# Mutating a minibinder against a DUF1722 protein

The target is a DUF1722 domain-containing protein from Lactobacillaceae.

Target sequence: MTTWQTTWAINKYWLMARSQHLYNQGRALAKNNAWNADKQQAFSQLLATANTLTPTKQTLTTAYQHVWGYFKKRCTPAERATYLQLLATLTPDNDQLGPFLKQLAHTYQVDYLLNSRLIQEL

Starting minibinder sequence: SKKKKEVAKRFDELALKYQVSDDSLDELKKGLKDPKKALEYVEDYRNEQGGQNPKLIKELKETVKILQ

Predicted structure:
């Protein structure tokens, strides 16, 4: 397991919350395990560009729906109802969904999410 | 078709065991339509998830060999 794969895993949902285009570019760089210095530079530039962006309702919704996929078959009915309610009111200025998903990641001990930049910055 | 259903059921079991996103395994299940590329799809999944859960990857590869 290389540091590049870990770097991608940590940042992928954070990228998705800011830009599907930058996420797609990062995913393409991670494909086929063909790591080199050019890919490292390209990914560092993707992160720098994403850092200038602010999540929109659409990009934040997309990222959180992907995070929800870790809980869909394990959640209680009450947790699902809460998810749907908080998703319906989600905006970047009224984001109660992110903290709820972070709480679920702790409840279900999903280390992949707990180590992710998206969840850690919530 | 029977073998594909068996593999899909095993993917569900593995998702619970390793606490992985159902959406990611759903993409793998769609890839079962082309069994000749099933190992390639597992490798693509490994790359997308960042190389995490090597035991899961091993079990996914063993599972898709049923199709060969």
């Amino acid at each position: 397991m290389t540091t590049w794969q870990t770097t991608w895993a940590i940042n992928k949902y954070w990228l998705m919350a800011r830009s599907q285009h930058l996420y797609n570019q990062g995913r393409a760089l991670a494909k086929n395990n063909a790591w080199n210095a050019d890919k490292q530079q390209a990914f560092s530039q993707l992160l720098a560009t994403a850092n200038t962006l602010t999540p929109t309702k659409q990009t934040l919704t997309t990222a959180y729906q992907h995070v929800w996929g870790y809980f869909k078959k394990r959640c209680t009915p009450a947790e699902r109802a809460t998810y749907l309610q908080l998703l319906a009111t989600l905006t970047p200025d009224n984001d109660q969904l992110g903290p709820f998903l972070k709480q679920l990641a702790h409840t279900y001990q999903v280390d992949y999410l707990l180590n992710s930049r998206l969840i850690q910055e919530l | 078709s029977k073998k594909k259903k068996e593999v899909a059921k095993r993917f569900d079991e593995l998702a619970l065991k390793y606490q992985v996103s159902d959406d990611s395994l759903d993409e793998l299940k769609k890839g079962l339509k082309d069994p000749k590329k099933a190992l390639e799809y597992v490798e693509d999944y490994r790359n997308e998830q960042g190389g995490q859960n090597p035991k899961l990857i091993k079990e996914l590869k063993e599972t898709v060999k049923i199709l060969q």

All structures and binding effects here are computed rather than measured, and may be mistaken.

Trial 1. Leu16Glu and Gln19Tyr, applied to the starting binder, yield a looser predicted binder. The binder's Leu16, in helix 1, grazes target Arg74, while Gln19, in the following loop, rests on that arginine and hydrogen bonds to the backbone of target Tyr108. The variant cannot be placed confidently, so neither mutation can be singled out. The starting sequence remains the working design.

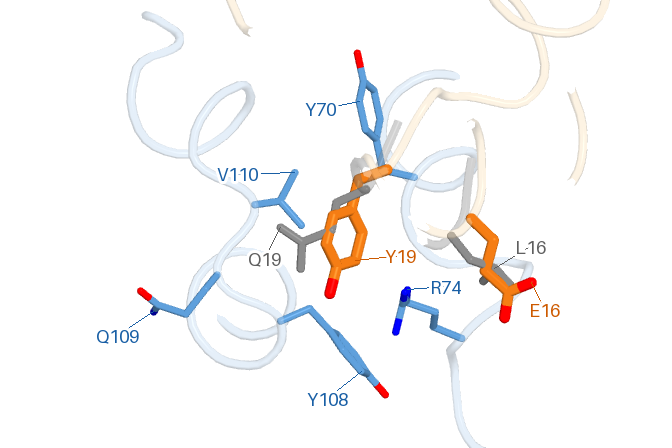
Gln19Tyr and Leu16Glu, with old side chains in gray, new ones in orange, and target residues including Tyr70, Arg74 and Tyr108 in blue. These views use one predicted model apiece and draw its polar contacts as dashes; the discussion ignores those that don't recur across predictions.

Trial 2. Against the target, Leu16Gly with Gln49Val makes for a worse predicted binder. In the working design, Leu16 brushes target Arg74, and the backbone of Gln49, in helix 3, hydrogen bonds to target Tyr112. No reliable pose emerges for the variant. Glycine and valine both favor helices less than the residues they replace, which could unsettle the binder's shape.

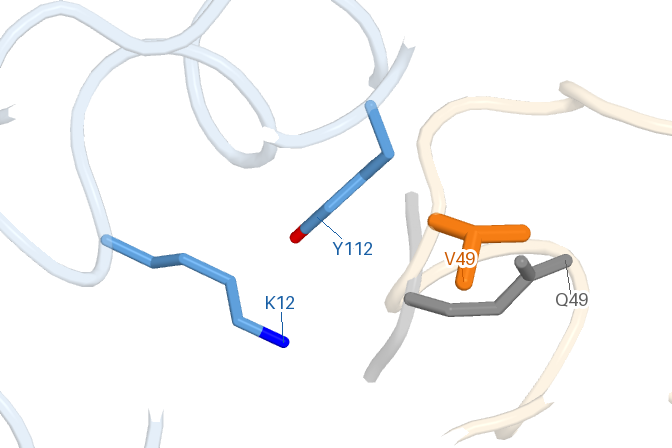
Gln49Val beside target Lys12 and Tyr112.

Trial 3. If Lys33Asp goes ahead, the variant is expected to roughly match the working design. Neither side chain makes a lasting target contact from this spot in the binder's helix 2, which probably explains why reversing the charge matters so little. Lysine stays.

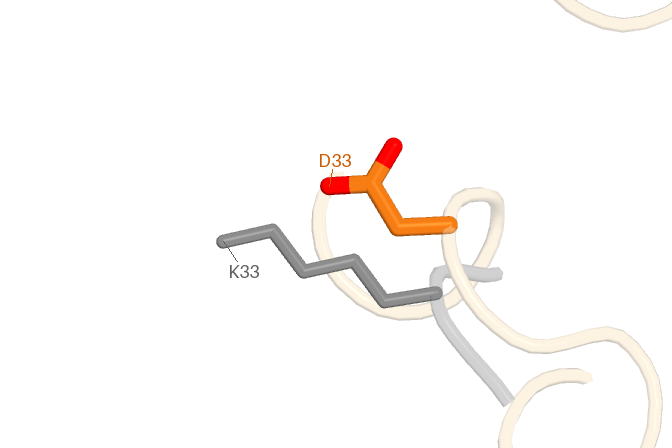
Lys33Asp, with no target residue close enough to draw.

Trial 4. In the predictions, Thr63Ala appears to boost binding greatly, and it enters the working design. Neither residue at this helix 4 position holds a contact with the target. Elsewhere, the salt bridge to target Lys72 passes from binder Asp23 to Asp22, which also packs against that lysine, and binder Gln49 settles against target Tyr112. Alanine suits helices better than threonine and may steady the fold, though the contacts offer no direct explanation for so large a gain.

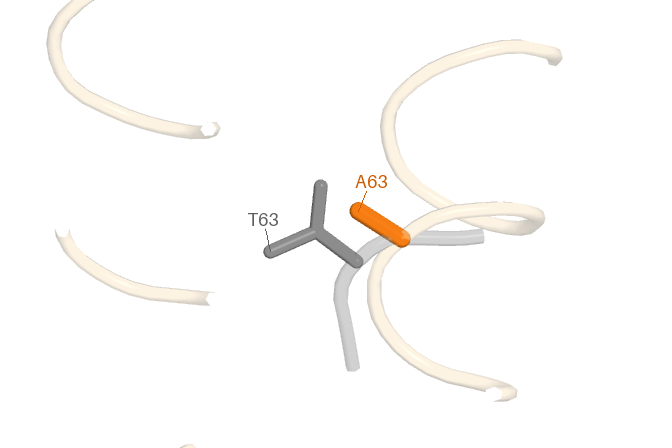
Thr63Ala, with no target residue near enough to appear.

Trial 5. Ser21Ala with Arg46Lys may render the binder far less potent, according to the modelling. Binder loop residue 21 lies against target Tyr70 either way, and residue 46, in helix 3, still only skims target Gln5 and Asn33. Binder Gln49 loses its packing against target Tyr112, but the nearly unchanged contacts at the mutated sites leave the size of the drop unexplained.

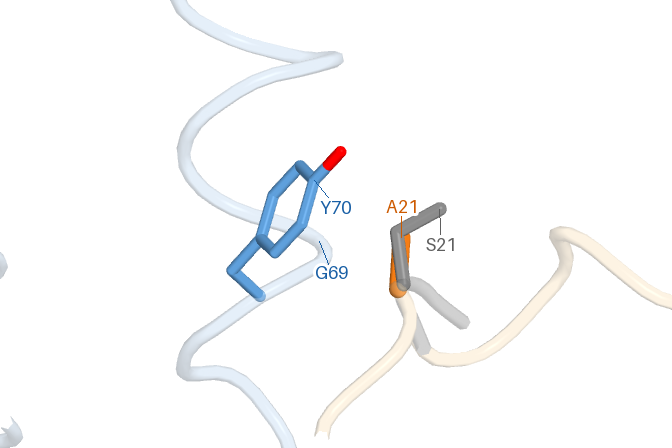
Ser21Ala next to target Gly69 and Tyr70.

Trial 6. The variant with the loop mutations Gln19Gly and Gln52Met shows poorer predicted binding. Glycine gives up Gln19's packing against target Arg74 and Val110 and its hydrogen bond to the Tyr108 backbone. Binder Met52 trades a hydrogen bond to target Thr6 for packing against Thr6 and Ala9, while staying on Tyr112. The backbone bond from binder Gln49 to that tyrosine also goes. Stripping the side chain from position 19 is a plausible cost, but its effect is not isolated.

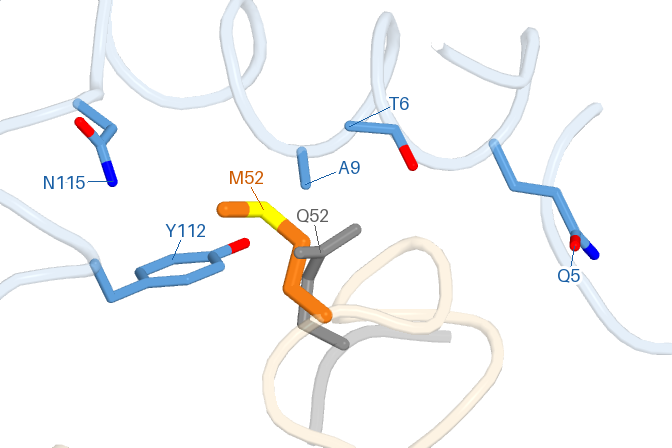
Gln52Met among target residues including Thr6, Ala9 and Tyr112.

Trial 7. Glu43Gln and Glu48Met, applied together in helix 3, yield a far looser predicted binder. Binder Glu43 has no steady partner, but Glu48 forms a salt bridge with target Lys12, hydrogen bonds to Tyr23, leans on Arg27, and uses its backbone to bond with Trp8 and Lys12. The variant has no dependable pose. Methionine lacks the carboxylate that complements this basic patch, a likely part of the problem.

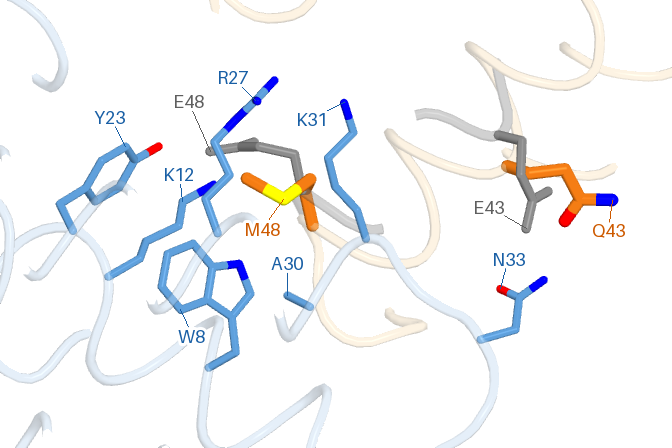
Glu48Met and Glu43Gln with target residues including Lys12, Tyr23, Arg27 and Asn33.

Trial 8. Against the target, Asn47Trp with Glu48Ser makes for a much worse computed binder. Binder Asn47 fits against target Lys31 and hydrogen bonds to its backbone. Tryptophan may be too bulky there, and serine cannot replace Glu48's salt bridge with target Lys12. Either could contribute, but the variant's placement is too uncertain to tell.

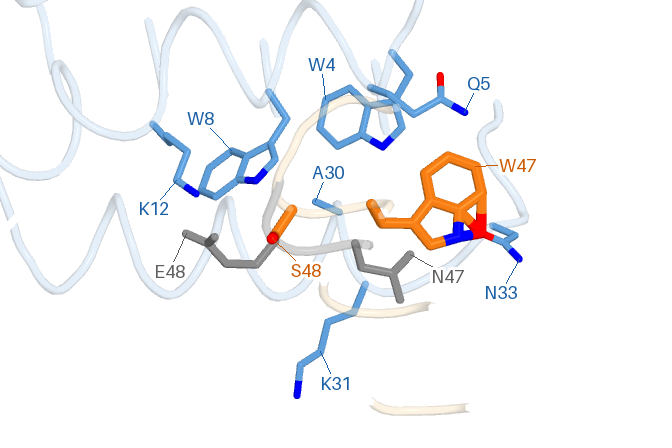
Asn47Trp and Glu48Ser with target residues including Trp8, Lys12 and Lys31.

Trial 9. If Asp26Lys and Glu48Asp go ahead, the working design is predicted to be outperformed, and both are carried forward. The shorter binder Asp48 loses the hydrogen bond to target Tyr23 but forms salt bridges with both Lys12 and Arg27 and adds a side-chain hydrogen bond to Trp8. Its backbone takes over the bond to target Tyr112 from binder Gln49. In helix 2, where Asp26 had no steady contact, Lys26 sits near the like charge of target Lys72. The aspartate looks the more helpful change, but this trial cannot divide the credit.

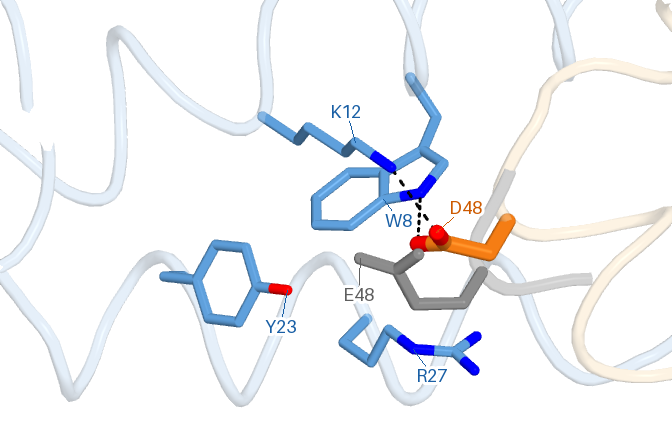
Glu48Asp facing target Trp8, Lys12, Tyr23 and Arg27.

Trial 10. Asp22Pro with Gly50Ser is predicted to render the binder much less potent. Binder Asp22, in helix 2, makes a backbone-to-backbone hydrogen bond with target Gly69 and a salt bridge with Lys72. Proline, which has neither a backbone NH nor a charge, retains only the packing against Gly69. Binder loop residue 50 moves from a light touch to packing against target Gln5 and Thr6, and new polar contacts appear elsewhere, apparently without making up the loss.

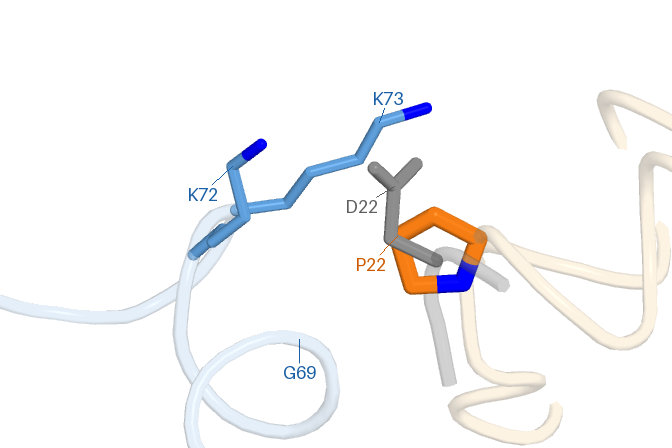
Asp22Pro beside target Gly69, Lys72 and Lys73.

Trial 11. The variant with Asn47Asp and Asp48Glu shows far poorer predicted binding. It has no trustworthy pose, whereas the working design's Asn47 hydrogen bonds to target Gln5 and the Lys31 backbone, next to Asp48's salt bridges. Position 48 stays acidic, but aspartate at 47 cannot donate a side-chain hydrogen bond as asparagine does, which may matter opposite a backbone carbonyl.

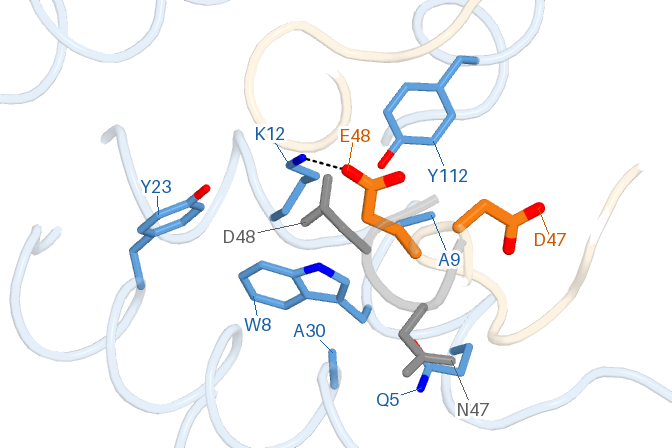
Asp48Glu and Asn47Asp with target residues including Gln5, Trp8, Lys12 and Tyr23.

Trial 12. Asp12Glu and Asp48Glu, applied to this binder, yield a predicted equivalent of the working design, so neither is kept. Binder residue 12, in helix 1, has no steady contact in either form. Binder Glu48 keeps the salt bridge to target Lys12, loses the one to Arg27 and regains the hydrogen bond to Tyr23, seemingly an even trade.

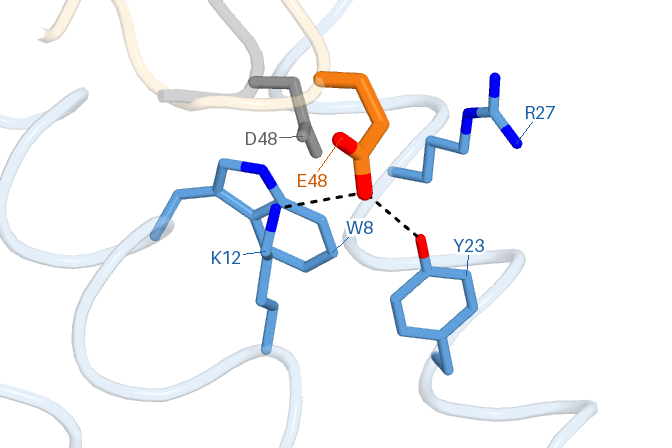
Asp48Glu near target Trp8, Lys12, Tyr23 and Arg27.

Trial 13. Against the target, Glu43Thr with Gln49Asp makes for a far worse modelled binder. In the working design, Glu43 only brushes target Asn33, while Gln49 lies against Tyr112. The variant cannot be positioned with confidence. A short, charged aspartate may be a poor partner for that aromatic ring, though both replacements could also weaken helix 3.

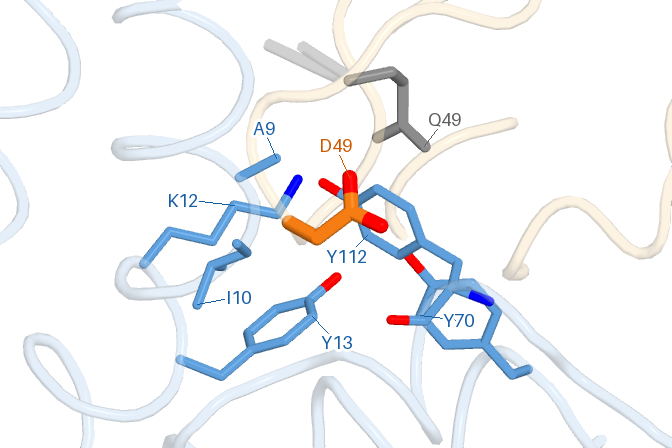
Gln49Asp, laid onto the earlier design's pose, with target residues including Lys12, Tyr13, Tyr70 and Tyr112.

Trial 14. If Leu16Ile and Asp44Tyr go ahead, the working design is expected to remain the better binder. Both binder sites firm up faint contacts: the Ile16 backbone hydrogen bonds to target Arg74, and Tyr44, in helix 3, packs against target Lys31. However, binder Asp48 loses its backbone bonds to target Trp8 and Lys12. The added contacts may come at the price of shifting a more valuable anchor.

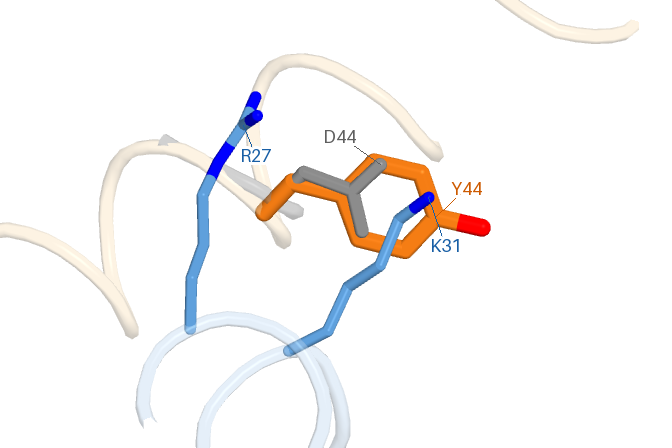
Asp44Tyr alongside target Arg27 and Lys31.

Trial 15. In the predictions, Asp48Glu alone appears to be neutral. It again exchanges the salt bridge with target Arg27 for a hydrogen bond to Tyr23, while binder Gln49 recovers its backbone bond to target Tyr112. Aspartate stays, but either acid seems to serve. This points to Asn47Asp as the main liability in trial 11, and suggests that Asp26Lys helps in trial 9 in a way its contacts do not explain.

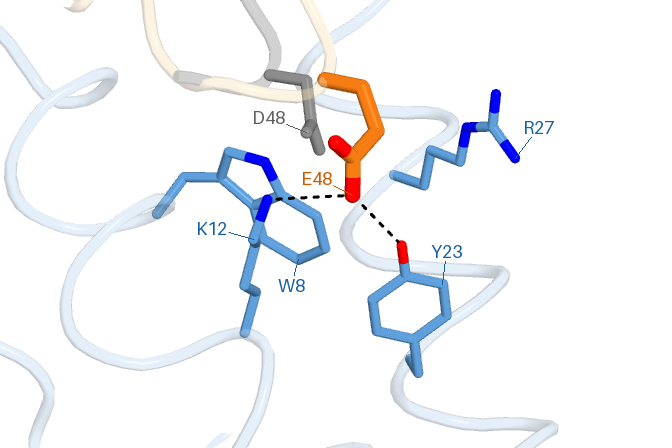
Asp48Glu with target Trp8, Lys12, Tyr23 and Arg27 around it.

Trial 16. Leu16Ile with Asp23Glu may leave the binder about equally potent, by the same modelling. Binder residue 16 still grazes target Arg74, and residue 23, in helix 2, still rests against target His66. These conservative swaps preserve both chemistry and contacts, and neither is adopted.

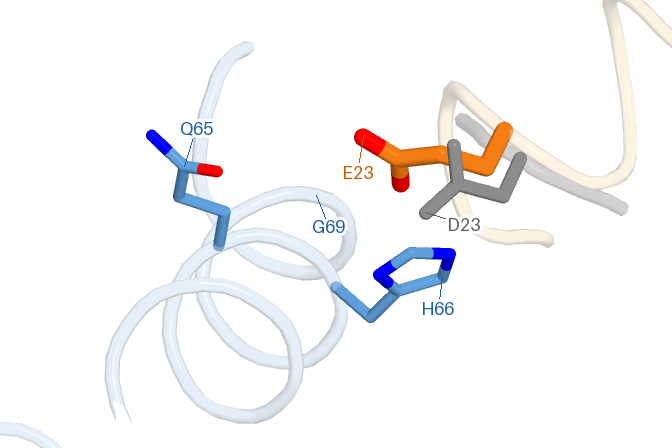
Asp23Glu near target Gln65, His66 and Gly69.

Trial 17. The Asp48Gly variant shows poorer computed binding. Glycine preserves the backbone hydrogen bonds to target Trp8 and Lys12, but the side-chain bond to Trp8 and the salt bridges to Lys12 and Arg27 disappear. Binder Gln49 picks up a hydrogen bond to target Lys12, which appears to be an inadequate substitute for a charged partner.

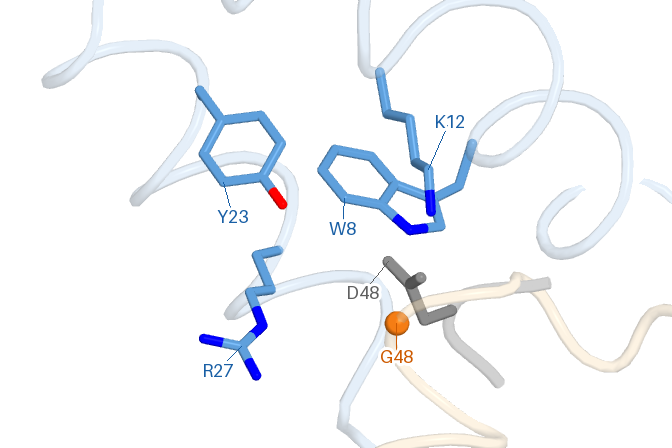
Asp48Gly opposite target Trp8, Lys12, Tyr23 and Arg27.

Trial 18. Asp48Leu, applied to the working design, yields a looser predicted binder. Leucine keeps the backbone bonds to target Trp8 and Lys12 and packs against Arg27, Ala30 and Lys31, while binder Asp44 gains a salt bridge to target Lys31. Position 48's own salt bridges are gone, however. Together with the glycine result, this suggests that the site needs negative charge more than bulk.

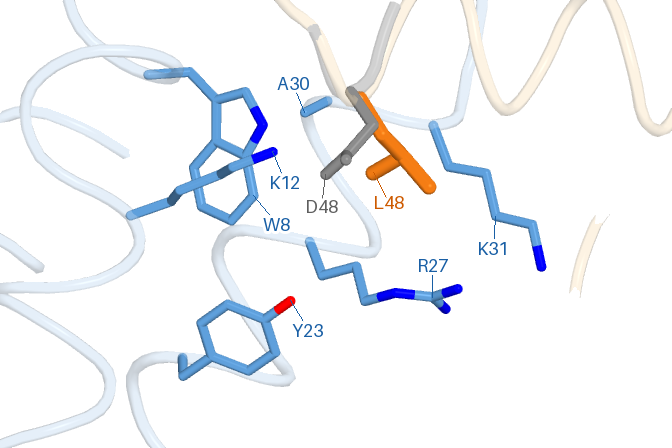
Asp48Leu among target residues including Lys12, Arg27, Ala30 and Lys31.

Trial 19. Against the target, Asp23Phe with Gln52Met makes for a better predicted binder, and both are kept. Binder Phe23 extends the aspartate's contact with target His66 to Gln65. Binder Met52 retains the glutamine's packing against target Tyr112 and adds Thr6 and Ala9. Broader nonpolar contact plausibly helps, but neither mutation is tested alone, and Met52 also features in the poorer variant of trial 6.

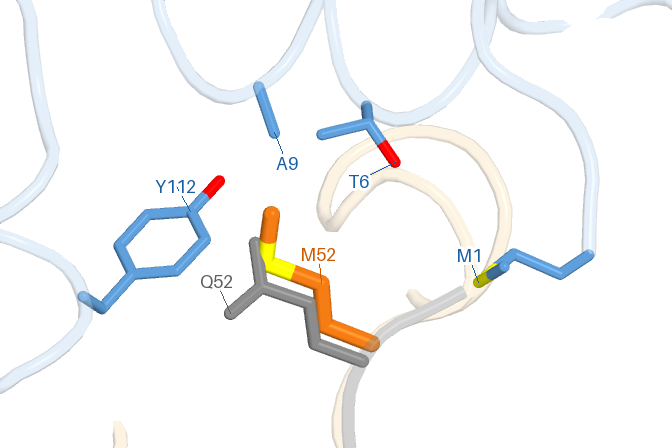
Gln52Met with target Met1, Thr6, Ala9 and Tyr112.

The best design overall comes from trial 19 and carries Asp23Phe, Asp26Lys, Glu48Asp, Gln52Met and Thr63Ala. It is predicted to bind far better than the starting design, with a confidently modelled interface.

Final sequence: SKKKKEVAKRFDELALKYQVSDFSLKELKKGLKDPKKALEYVEDYRNDQGGMNPKLIKELKEAVKILQ

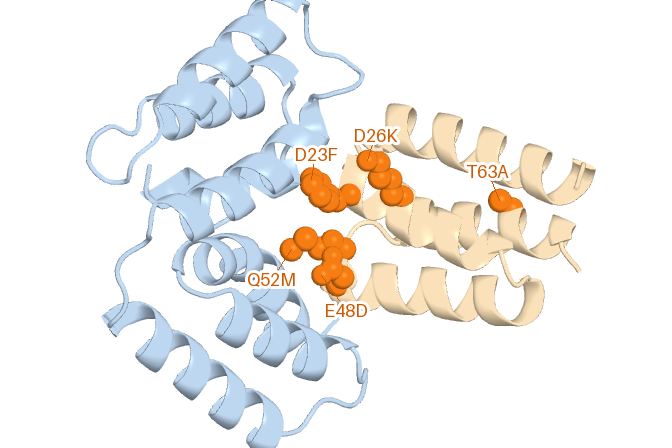
The whole final complex, with the target in pale blue, the binder in pale orange and the side chains that differ from the start as orange spheres.

For this target, the predictions most clearly favor an acid, aspartate or glutamate, at binder position 48, facing target Trp8, Lys12 and Arg27. They favor neutral amides on either side of it: Asn47 to bond with the backbone of target Lys31, and Gln49 to lie against target Tyr112. At a second patch, binder Asp22 pairs with target Gly69 and Lys72, supported by Ser21 against target Tyr70 and Gln19 reaching target Tyr108 and Val110. Evidence for these other positions comes from paired mutations and is less certain.

Around those polar contacts, the predictions favor large nonpolar side chains at binder positions 23 and 52, taken together. They also favor alanine at 63, away from the interface, and possibly lysine at 26. They argue against removing the charge at 48, and the paired trials caution against acids at 47 or 49, tryptophan at 47, proline at 22, and glycine or tyrosine at 19. Extra contacts seem to improve predicted binding only when the anchors at binder positions 22 and 48 stay in place.